Acylphosphatase and an antibody Fv: residue changes at the interface

The most distinctive residue of this site is the target's last one, a phenylalanine at the very end of the chain, where an exposed aromatic ring offers a greasy surface to whatever docks there. Around it the surface is strongly basic, with several arginines on a helix and one more on a nearby loop. The target is acylphosphatase, a small enzyme that cleaves acyl phosphates, and the binder is an antibody Fv made of a VH and a VL chain. Structures and outcomes here are all computed, none measured.

Target sequence: MKSNEKTIMHATINVYGHVQGVSFRAYTRRKAQELDLKGYVKNLRDGTVLIEVEGPKDKIKQLYEWAKTSGSPASEVSGADISWSAQLKNYKIFQIELF

Starting Fv: VH: QVQLVQSGAEVKKPGASVKVSCKASGYDFGSYDMSWVRQAPGQGLEWMGVILANGGTNYAQKLQGRVTMTTDTSTSTAYMELRSLRSDDTAVYYCARTEDDVLEVWGQGTTVTVSS VL: DIQMTQSPSSLSASVGDRVTITCRASEDIDILLSWYQQKPGKAPKLLIYAASRLQTGVPSRFSGSGSGTDFTLTISSLQPEDFATYYCQQYYGPTTFGQGTKLEIK

The two are predicted to dock like this:
Amino acid sequence: MKSNEKTIMHATINVYGHVQGVSFRAYTRRKAQELDLKGYVKNLRDGTVLIEVEGPKDKIKQLYEWAKTSGSPASEVSGADISWSAQLKNYKIFQIELF
Amino acid sequence: QVQLVQSGAEVKKPGASVKVSCKASGYDFGSYDMSWVRQAPGQGLEWMGVILANGGTNYAQKLQGRVTMTTDTSTSTAYMELRSLRSDDTAVYYCARTEDDVLEVWGQGTTVTVSS
Amino acid sequence: DIQMTQSPSSLSASVGDRVTITCRASEDIDILLSWYQQKPGKAPKLLIYAASRLQTGVPSRFSGSGSGTDFTLTISSLQPEDFATYYCQQYYGPTTFGQGTKLEIK
């Protein structure tokens, strides 16, 4: 029986609130690296943070819960969304992207 | 065509406040952030803070409690107010149109002199 | 706070010289570093962002490199209009600037 935990998934996470200009991307990169996740984090013009991430579903959920409930020390997260996909982009590292 | 035009020089006494304006033109004002940076005479650049397009603000820790940044979208104007002025607040104050924490276009600067 | 240390504090060079200026971050800042040029009595001007991306309208003799903690601004053939003070900026955490590097005519 194959473990669901070995399946690599793609997820899109949107984070809302006071989340730009508070080092949110830096802390996201650190957390993603701790979880051995690949992808990127980016500020969007509408004031939100976008995370595109690939890895085991349970590790992505840990990143999502951290982003939703904690974020960076100076942030004030008002909410977050997550969307799943099996369509992989095959990221090799987790990086910060700019506009 | 992007242009930031700041208000004129100010002379203030210690304990007073100053409010510098920064009028923007040539772009969609509500789609960009505005940073404020100051430079004391003969010194380097010091980041003061940023007001985001959505109205959120982040201030430098040393200025927390003394600075307020606001915008008026109807006039495409950003404002920076610094209260409880001290002589070491003497500087040129710059606004800068900001995207993703990059200070892309700068105003001409406003000299503020604080002396008794 | 993330400290940015520029080297050298000042240098003298001649027109046509290749010049390098360095910036070191006190911790890994990825590529979140920009370079600014400031001439006396004028506002700073953005040259390079994201460590290596040239801003529109900036001459191609300017280039940037580096990631993590060590970054370099290079001017491949110095022109008379390049004599200025140069600042790096990190934006991985709350923005901080380097102390500046003054480039003078020899």

Numbering runs sequentially along each chain. Binder residues carry the label VH or VL; any residue without one belongs to the target.

In the starting design, acids face the arginines. VH Asp100, in CDR-H3, forms a salt bridge with Arg25, hydrogen-bonds to Asn43 and to the backbone of Phe99, and packs against Leu98 and Phe99. Beside it, VH Asp101 also pairs with Arg25, while VH Glu99 pairs with Arg45 and lies against Phe99. In CDR-L1, VL Glu27 pairs with Arg30, and VL Asp28 and Asp30 pair with Arg29. The greasy contacts come from VL Leu32 on Ile96 and Leu98, and from VL Tyr92 on Ala26 and Ile96. CDR-H2 covers the glycine-rich loop, with VH Leu52 on Gln20 and VH Asn58 hydrogen-bonded to the backbone of Gly21. This design is the first reference.

The first variant is VH Ser31Met + VH Tyr32Asn, in CDR-H1. It scores below the reference, which stays in place. Neither original residue has a steady contact with the target, and the model does not settle on a placement for the variant, so the contacts do not explain the drop.

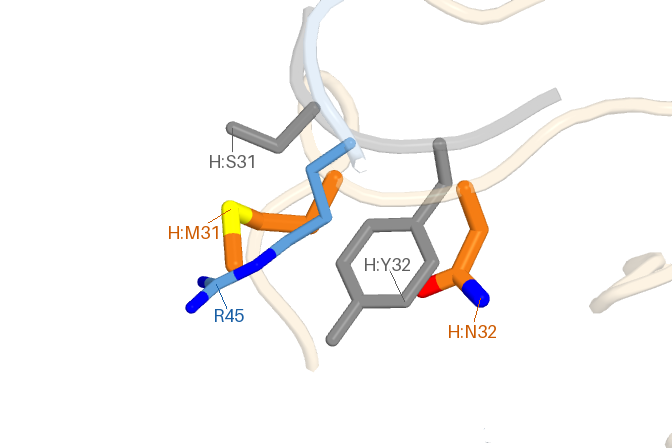
VH Ser31Met + VH Tyr32Asn near Arg45, with old side chains in gray, new ones in orange and target residues in blue. These views use one predicted model apiece and draw its polar contacts as dashes; the description keeps to bonds found in a majority of the models.

Next comes VH Asp100Gln + VL Pro94Leu. This variant also scores below the reference and is set aside. VH Asp100 is the acid that pairs with Arg25, whereas VL Pro94 only grazes Ser23. Glutamine is polar but uncharged, so losing the charge opposite Arg25 is a likely part of the cost. The predicted pose is too uncertain to show what replaces the old contacts, and the two changes are not separated.

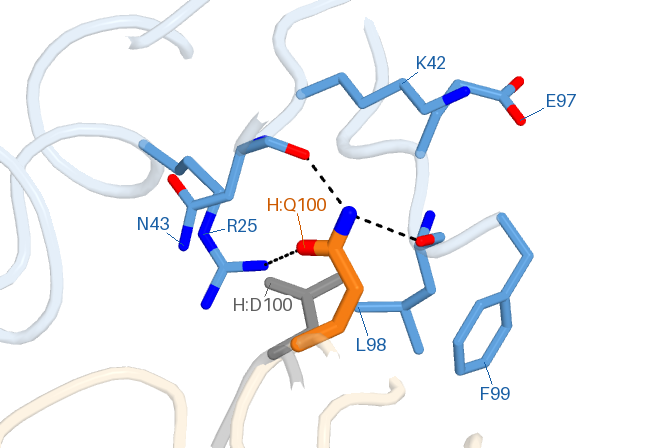
VH Asp100Gln with Arg25, Lys42, Asn43, Glu97, Leu98 and Phe99.

VH Gly56Tyr + VL Gly93Ile puts a side chain at two positions that had none. It scores far above the reference and becomes the new one. VH Gly56, in CDR-H2, makes no steady contact, but VH Tyr56 packs on Gly17 and His18. VL Gly93, in CDR-L3, hardly meets Ser23, while VL Ile93 packs against it. VH Asn58 also gains packing on Gly21. The added contact surface probably helps, though the pair shares the credit.

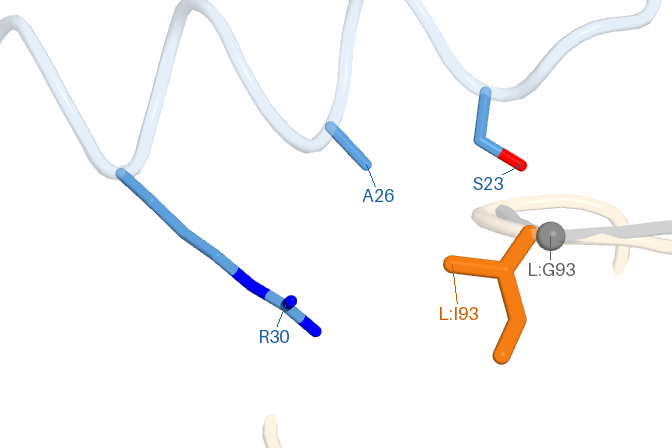
VL Gly93Ile beside Ser23, Ala26 and Arg30.

The following variant, VH Asp100Tyr + VL Leu32Trp, brings in two large aromatic side chains. It scores far below the reference, which is kept. VH Asp100 holds Arg25 and Asn43, and VL Leu32 packs on Ile96 and Leu98. Tyrosine cannot replace the acid's charge, and tryptophan is much bulkier than leucine, so either change could be at fault. No reliable pose emerges to tell them apart.

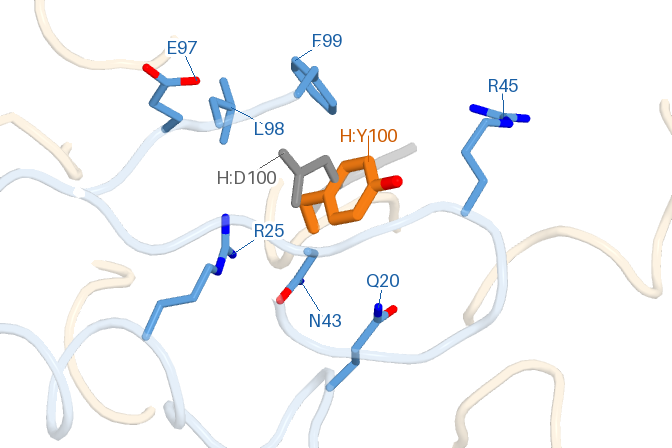
VH Asp100Tyr with Gln20, Arg25, Asn43, Arg45, Glu97, Leu98 and Phe99.

VH Leu52Phe + VH Asn58His + VL Leu32Ile is a three-part change. Its score falls far below that of the reference, and nothing is carried forward. In the reference, VH Leu52 packs on Gln20, and VH Asn58 hydrogen-bonds to His18 and to the backbone of Gln20 and Gly21 while packing on Gly21. VL Leu32 sits on Ile96 and Leu98. Histidine is larger than asparagine and may not fit the same close, polar role, but the model gives no dependable pose and the three effects stay mixed.

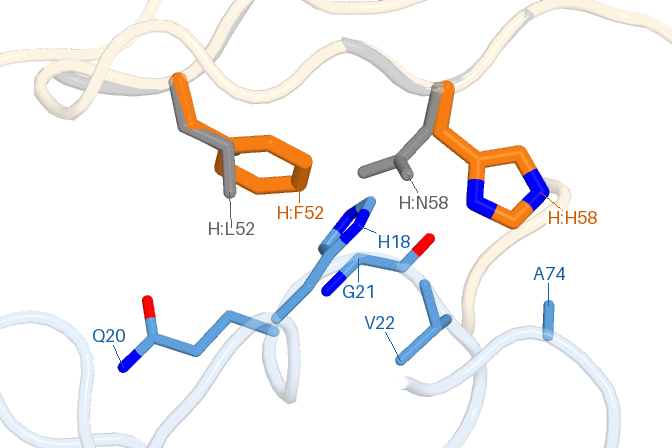
VH Asn58His and VH Leu52Phe, laid onto the earlier design's pose, with His18, Gln20, Gly21, Val22 and Ala74.

In CDR-L1, VL Glu27Asp + VL Asp28Trp scores below the reference, so the two original acids remain. The interface can still be read here. VL Asp27 keeps its charge but has a shorter side chain, and the salt bridge with Arg30 is gone. VL Trp28 packs on Arg29 in place of the former salt bridge. VL Asp30 loses a hydrogen bond to the backbone of Ile96, and VL Tyr92 loses one to Arg29. New packing on Phe99 from VH Val102 and VL Tyr49 evidently does not make up for this; the loss of charge pairing is the likeliest reason.

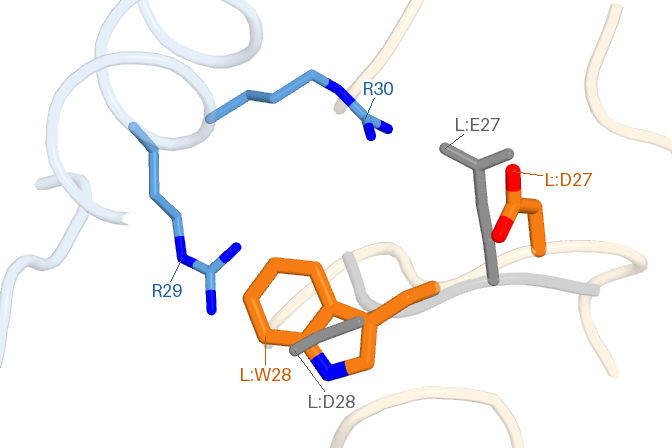
VL Asp28Trp and VL Glu27Asp facing Arg29 and Arg30.

VH Asp100His + VL Leu32Phe returns to two positions already seen. It scores far below the reference, and both original residues stay. Histidine cannot supply the negative charge that VH Asp100 offers Arg25, and phenylalanine is bulkier than the leucine resting on Ile96 and Leu98. Those are plausible costs, but the modelled complex is not well enough defined to weigh one against the other.

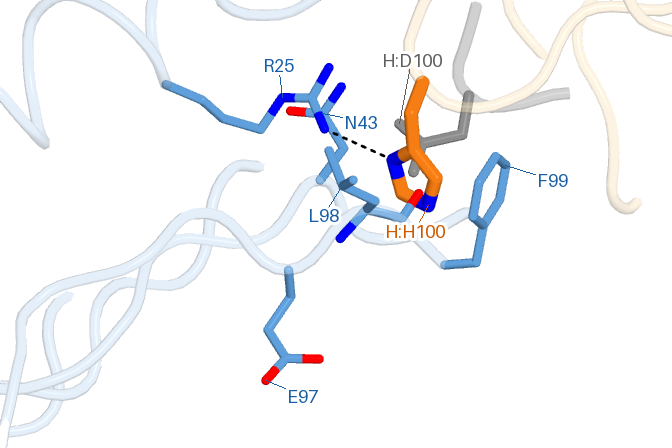
VH Asp100His with Arg25, Asn43, Glu97, Leu98 and Phe99.

Two conservative swaps make up VL Asp28Glu + VL Tyr92Phe. The variant scores below the reference, which does not change. VL Glu28 keeps the charge on a longer side chain, yet it only brushes Arg29 and the salt bridge disappears. VL Phe92 lacks tyrosine's hydroxyl, and the hydrogen bond to Arg29 is lost along with the packing on Ile96. It still packs on Ala26, and its backbone now hydrogen-bonds to Ser23. VL Tyr49 gains Phe99. Weaker engagement of Arg29 fits the result, with both changes contributing to it.

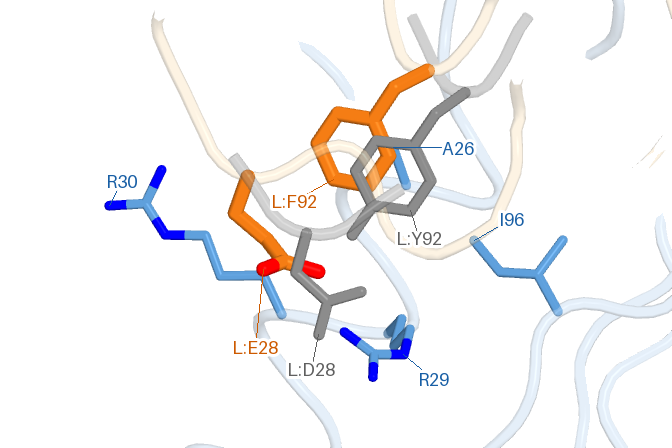
VL Tyr92Phe and VL Asp28Glu with Ala26, Arg29, Arg30 and Ile96.

VL Glu27Thr + VL Leu32His scores far below the reference and goes no further. Threonine has no charge with which to pair with Arg30, and histidine is more polar than the leucine it replaces against Ile96 and Leu98. Both swaps plausibly hurt. The prediction leaves the new arrangement unresolved, so their shares are unknown.

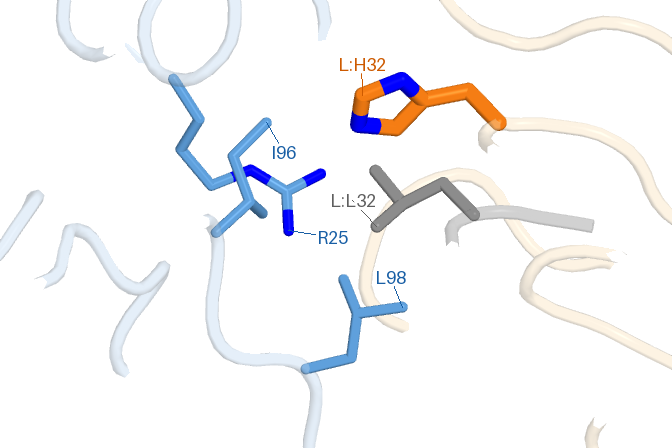
VL Leu32His with Arg25, Ile96 and Leu98.

VH Glu99Arg + VH Glu104Gln reverses one charge in CDR-H3 and removes another. It scores above the reference and takes its place. This is surprising on charge alone, because VH Glu99 has a salt bridge with Arg45 and VH Arg99 puts like charge near it. VH Arg99 does pack on both Arg45 and Phe99, and VH Gln104 just reaches Phe99. VL Tyr49 also gains Phe99, while VL Ile93 moves its packing from Ser23 to Tyr27. Extra contact around Phe99 may help, but the contacts do not fully account for the gain, and the two changes are not separated.

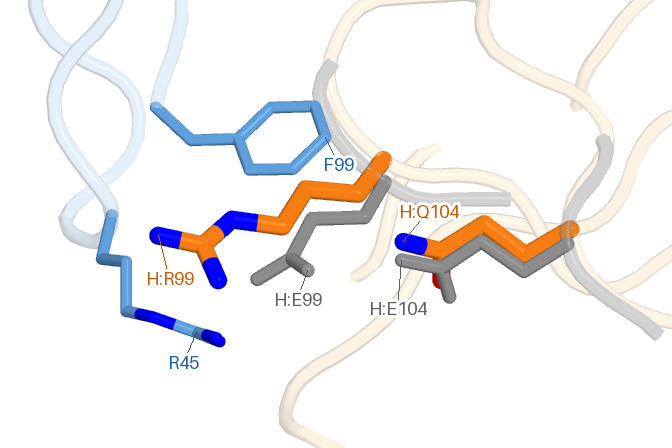
VH Glu99Arg and VH Glu104Gln beside Arg45 and Phe99.

With VH Arg99 now in the reference, the next variant is VH Arg99His + VH Asp101Arg + VL Tyr91Arg. It scores far below, and the reference holds. VH Asp101 pairs with Arg25, so an arginine there sets like charge against like. VL Tyr91 packs on Leu98, a greasy partner for which a charged side chain is a poor match. These are reasonable suspects, but no trustworthy pose is available and the share of VH Arg99His cannot be judged.

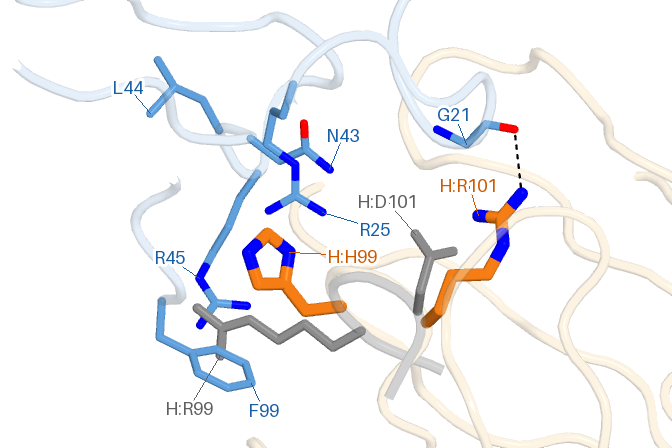
VH Arg99His and VH Asp101Arg with Gly21, Arg25, Asn43, Leu44, Arg45 and Phe99.

VH Asp101Glu + VH Val102Ile + VL Pro94Gly scores above the reference and is carried forward. The contacts are mixed. VH Glu101 keeps the acid but only skims Gly21 and Arg25, without the earlier salt bridge. VH Ile102 still packs on Phe99. The backbone of VL Gly94 hydrogen-bonds to Ser23, and VL Ile93 regains packing there, while VL Leu32 and VL Tyr91 lose Leu98. The new contacts at Ser23 may contribute, but no single change can be given the credit.

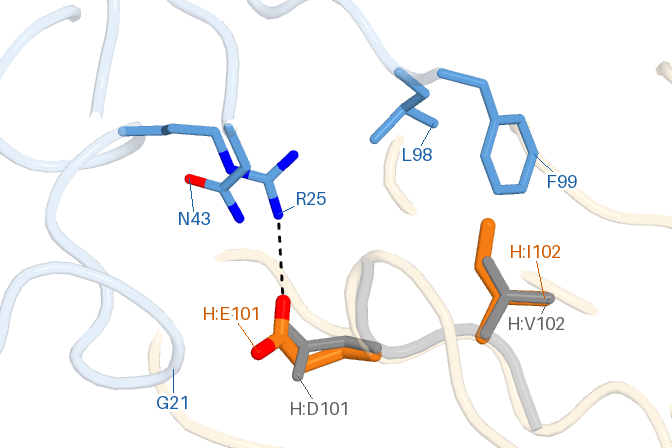
VH Asp101Glu and VH Val102Ile with Gly21, Arg25, Asn43, Leu98 and Phe99.

VH Tyr56Gly + VL Ile93Phe takes one side chain away and enlarges another. It scores far below the reference, so tyrosine and isoleucine stay. VH Gly56 barely reaches His18, where VH Tyr56 packs on Gly17 and His18. VL Phe93 keeps the contacts with Ser23, Ala26 and Tyr27 and adds Arg30. The visible loss is therefore at VH position 56, which suggests that the tyrosine matters, although the larger ring at VL 93 may carry a cost the contacts do not show.

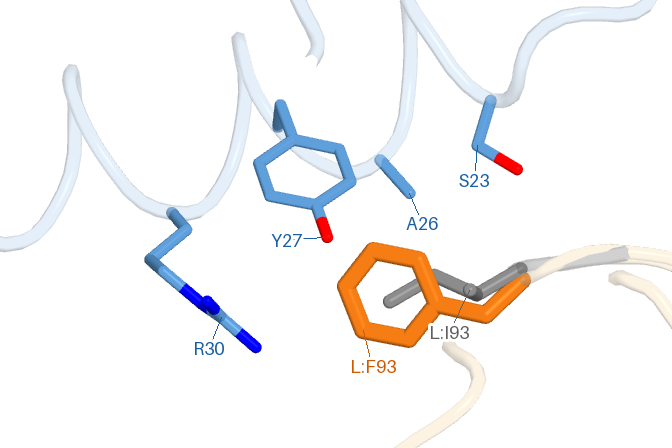
VL Ile93Phe with Ser23, Ala26, Tyr27 and Arg30.

VH Tyr56Arg + VH Arg99Glu scores below the reference, which again stands. VH Arg56 still packs on His18 but loses Gly17, and VH Asn58 loses its packing on Gly21. VH Glu99 keeps Phe99 but not Arg45, and the salt bridge seen in the starting design does not return. Reduced packing at both sites is the simplest reading, with the two effects left unseparated.

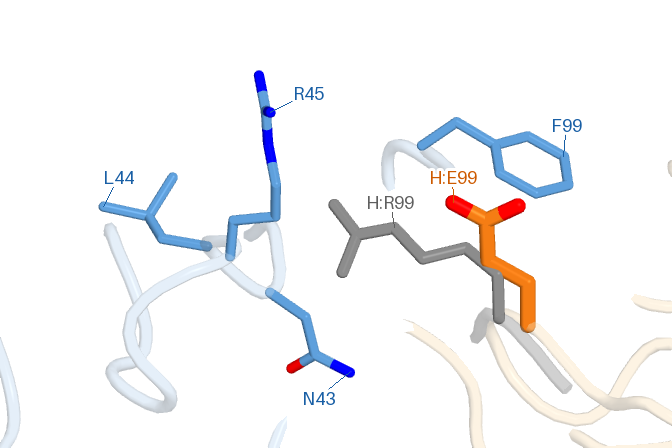
VH Arg99Glu with Asn43, Leu44, Arg45 and Phe99.

VH Asp100Leu + VH Glu101Thr removes two neighboring acids. It scores far below the reference, and both acids are retained. VH Leu100 only skims Arg25, Asn43 and Leu98, with the salt bridge and hydrogen bonds gone. VH Thr101 just touches Arg25. VH Arg99 and VH Ile102 both lose Phe99, and VH Asn58 loses its hydrogen bond to His18. VL Leu32 regains Leu98 and VL Arg53 reaches Phe99, without rescuing the score. Losing negative charge beside Arg25 is the likely main cost.

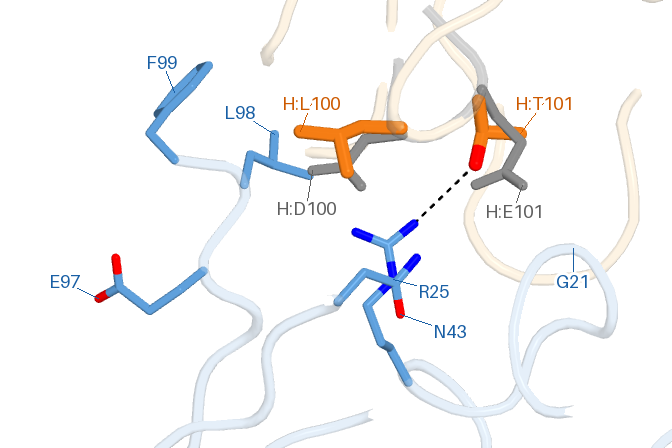
VH Asp100Leu and VH Glu101Thr with Gly21, Arg25, Asn43, Glu97, Leu98 and Phe99.

The best design is therefore the reference that carries VH Tyr56, Arg99, Glu101, Ile102 and Gln104 with VL Ile93 and Gly94. It scores far above the starting design, and its modelled interface is confident.

Final Fv: VH: QVQLVQSGAEVKKPGASVKVSCKASGYDFGSYDMSWVRQAPGQGLEWMGVILANGYTNYAQKLQGRVTMTTDTSTSTAYMELRSLRSDDTAVYYCARTRDEILQVWGQGTTVTVSS VL: DIQMTQSPSSLSASVGDRVTITCRASEDIDILLSWYQQKPGKAPKLLIYAASRLQTGVPSRFSGSGSGTDFTLTISSLQPEDFATYYCQQYYIGTTFGQGTKLEIK

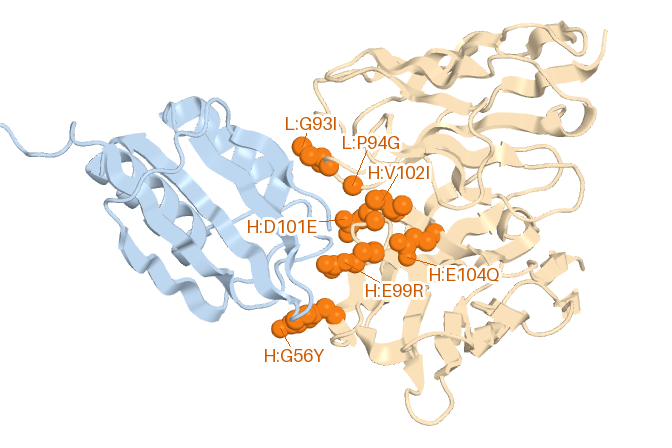
The whole final complex, with the target in pale blue, the binder in pale orange and the side chains that differ from the start as orange spheres.

For this target, the predictions favor a binder that meets the arginines with well-placed acids and covers the nearby loop and Phe99 with close packing. VH 100 is the clearest case: aspartate engages Arg25, Asn43 and the Phe99 backbone, and glutamine, tyrosine, histidine and leucine all score lower, though always alongside another change. VL 27 and 28 favor glutamate and aspartate respectively; even swapping one acid for the other loses a salt bridge. VL 32 favors leucine over tryptophan, isoleucine, phenylalanine or histidine, again never tested alone. VL 92 favors tyrosine, which can both pack and hydrogen-bond to Arg29.

On the loop, VH 56 favors tyrosine over glycine or arginine, VH 58 favors a compact polar asparagine, and VL 93 favors isoleucine, with phenylalanine less certain because it was paired with the loss of VH Tyr56. At VH 99, arginine appears in the better designs despite its like charge near Arg45, so packing there may count for more than pairing, but that remains tentative. VH 101 tolerates glutamate, and VL 94 tolerates glycine. What to avoid is removing the acid facing Arg25, placing more positive charge beside it, or trading the snug leucine at VL 32 for something bulkier or more polar.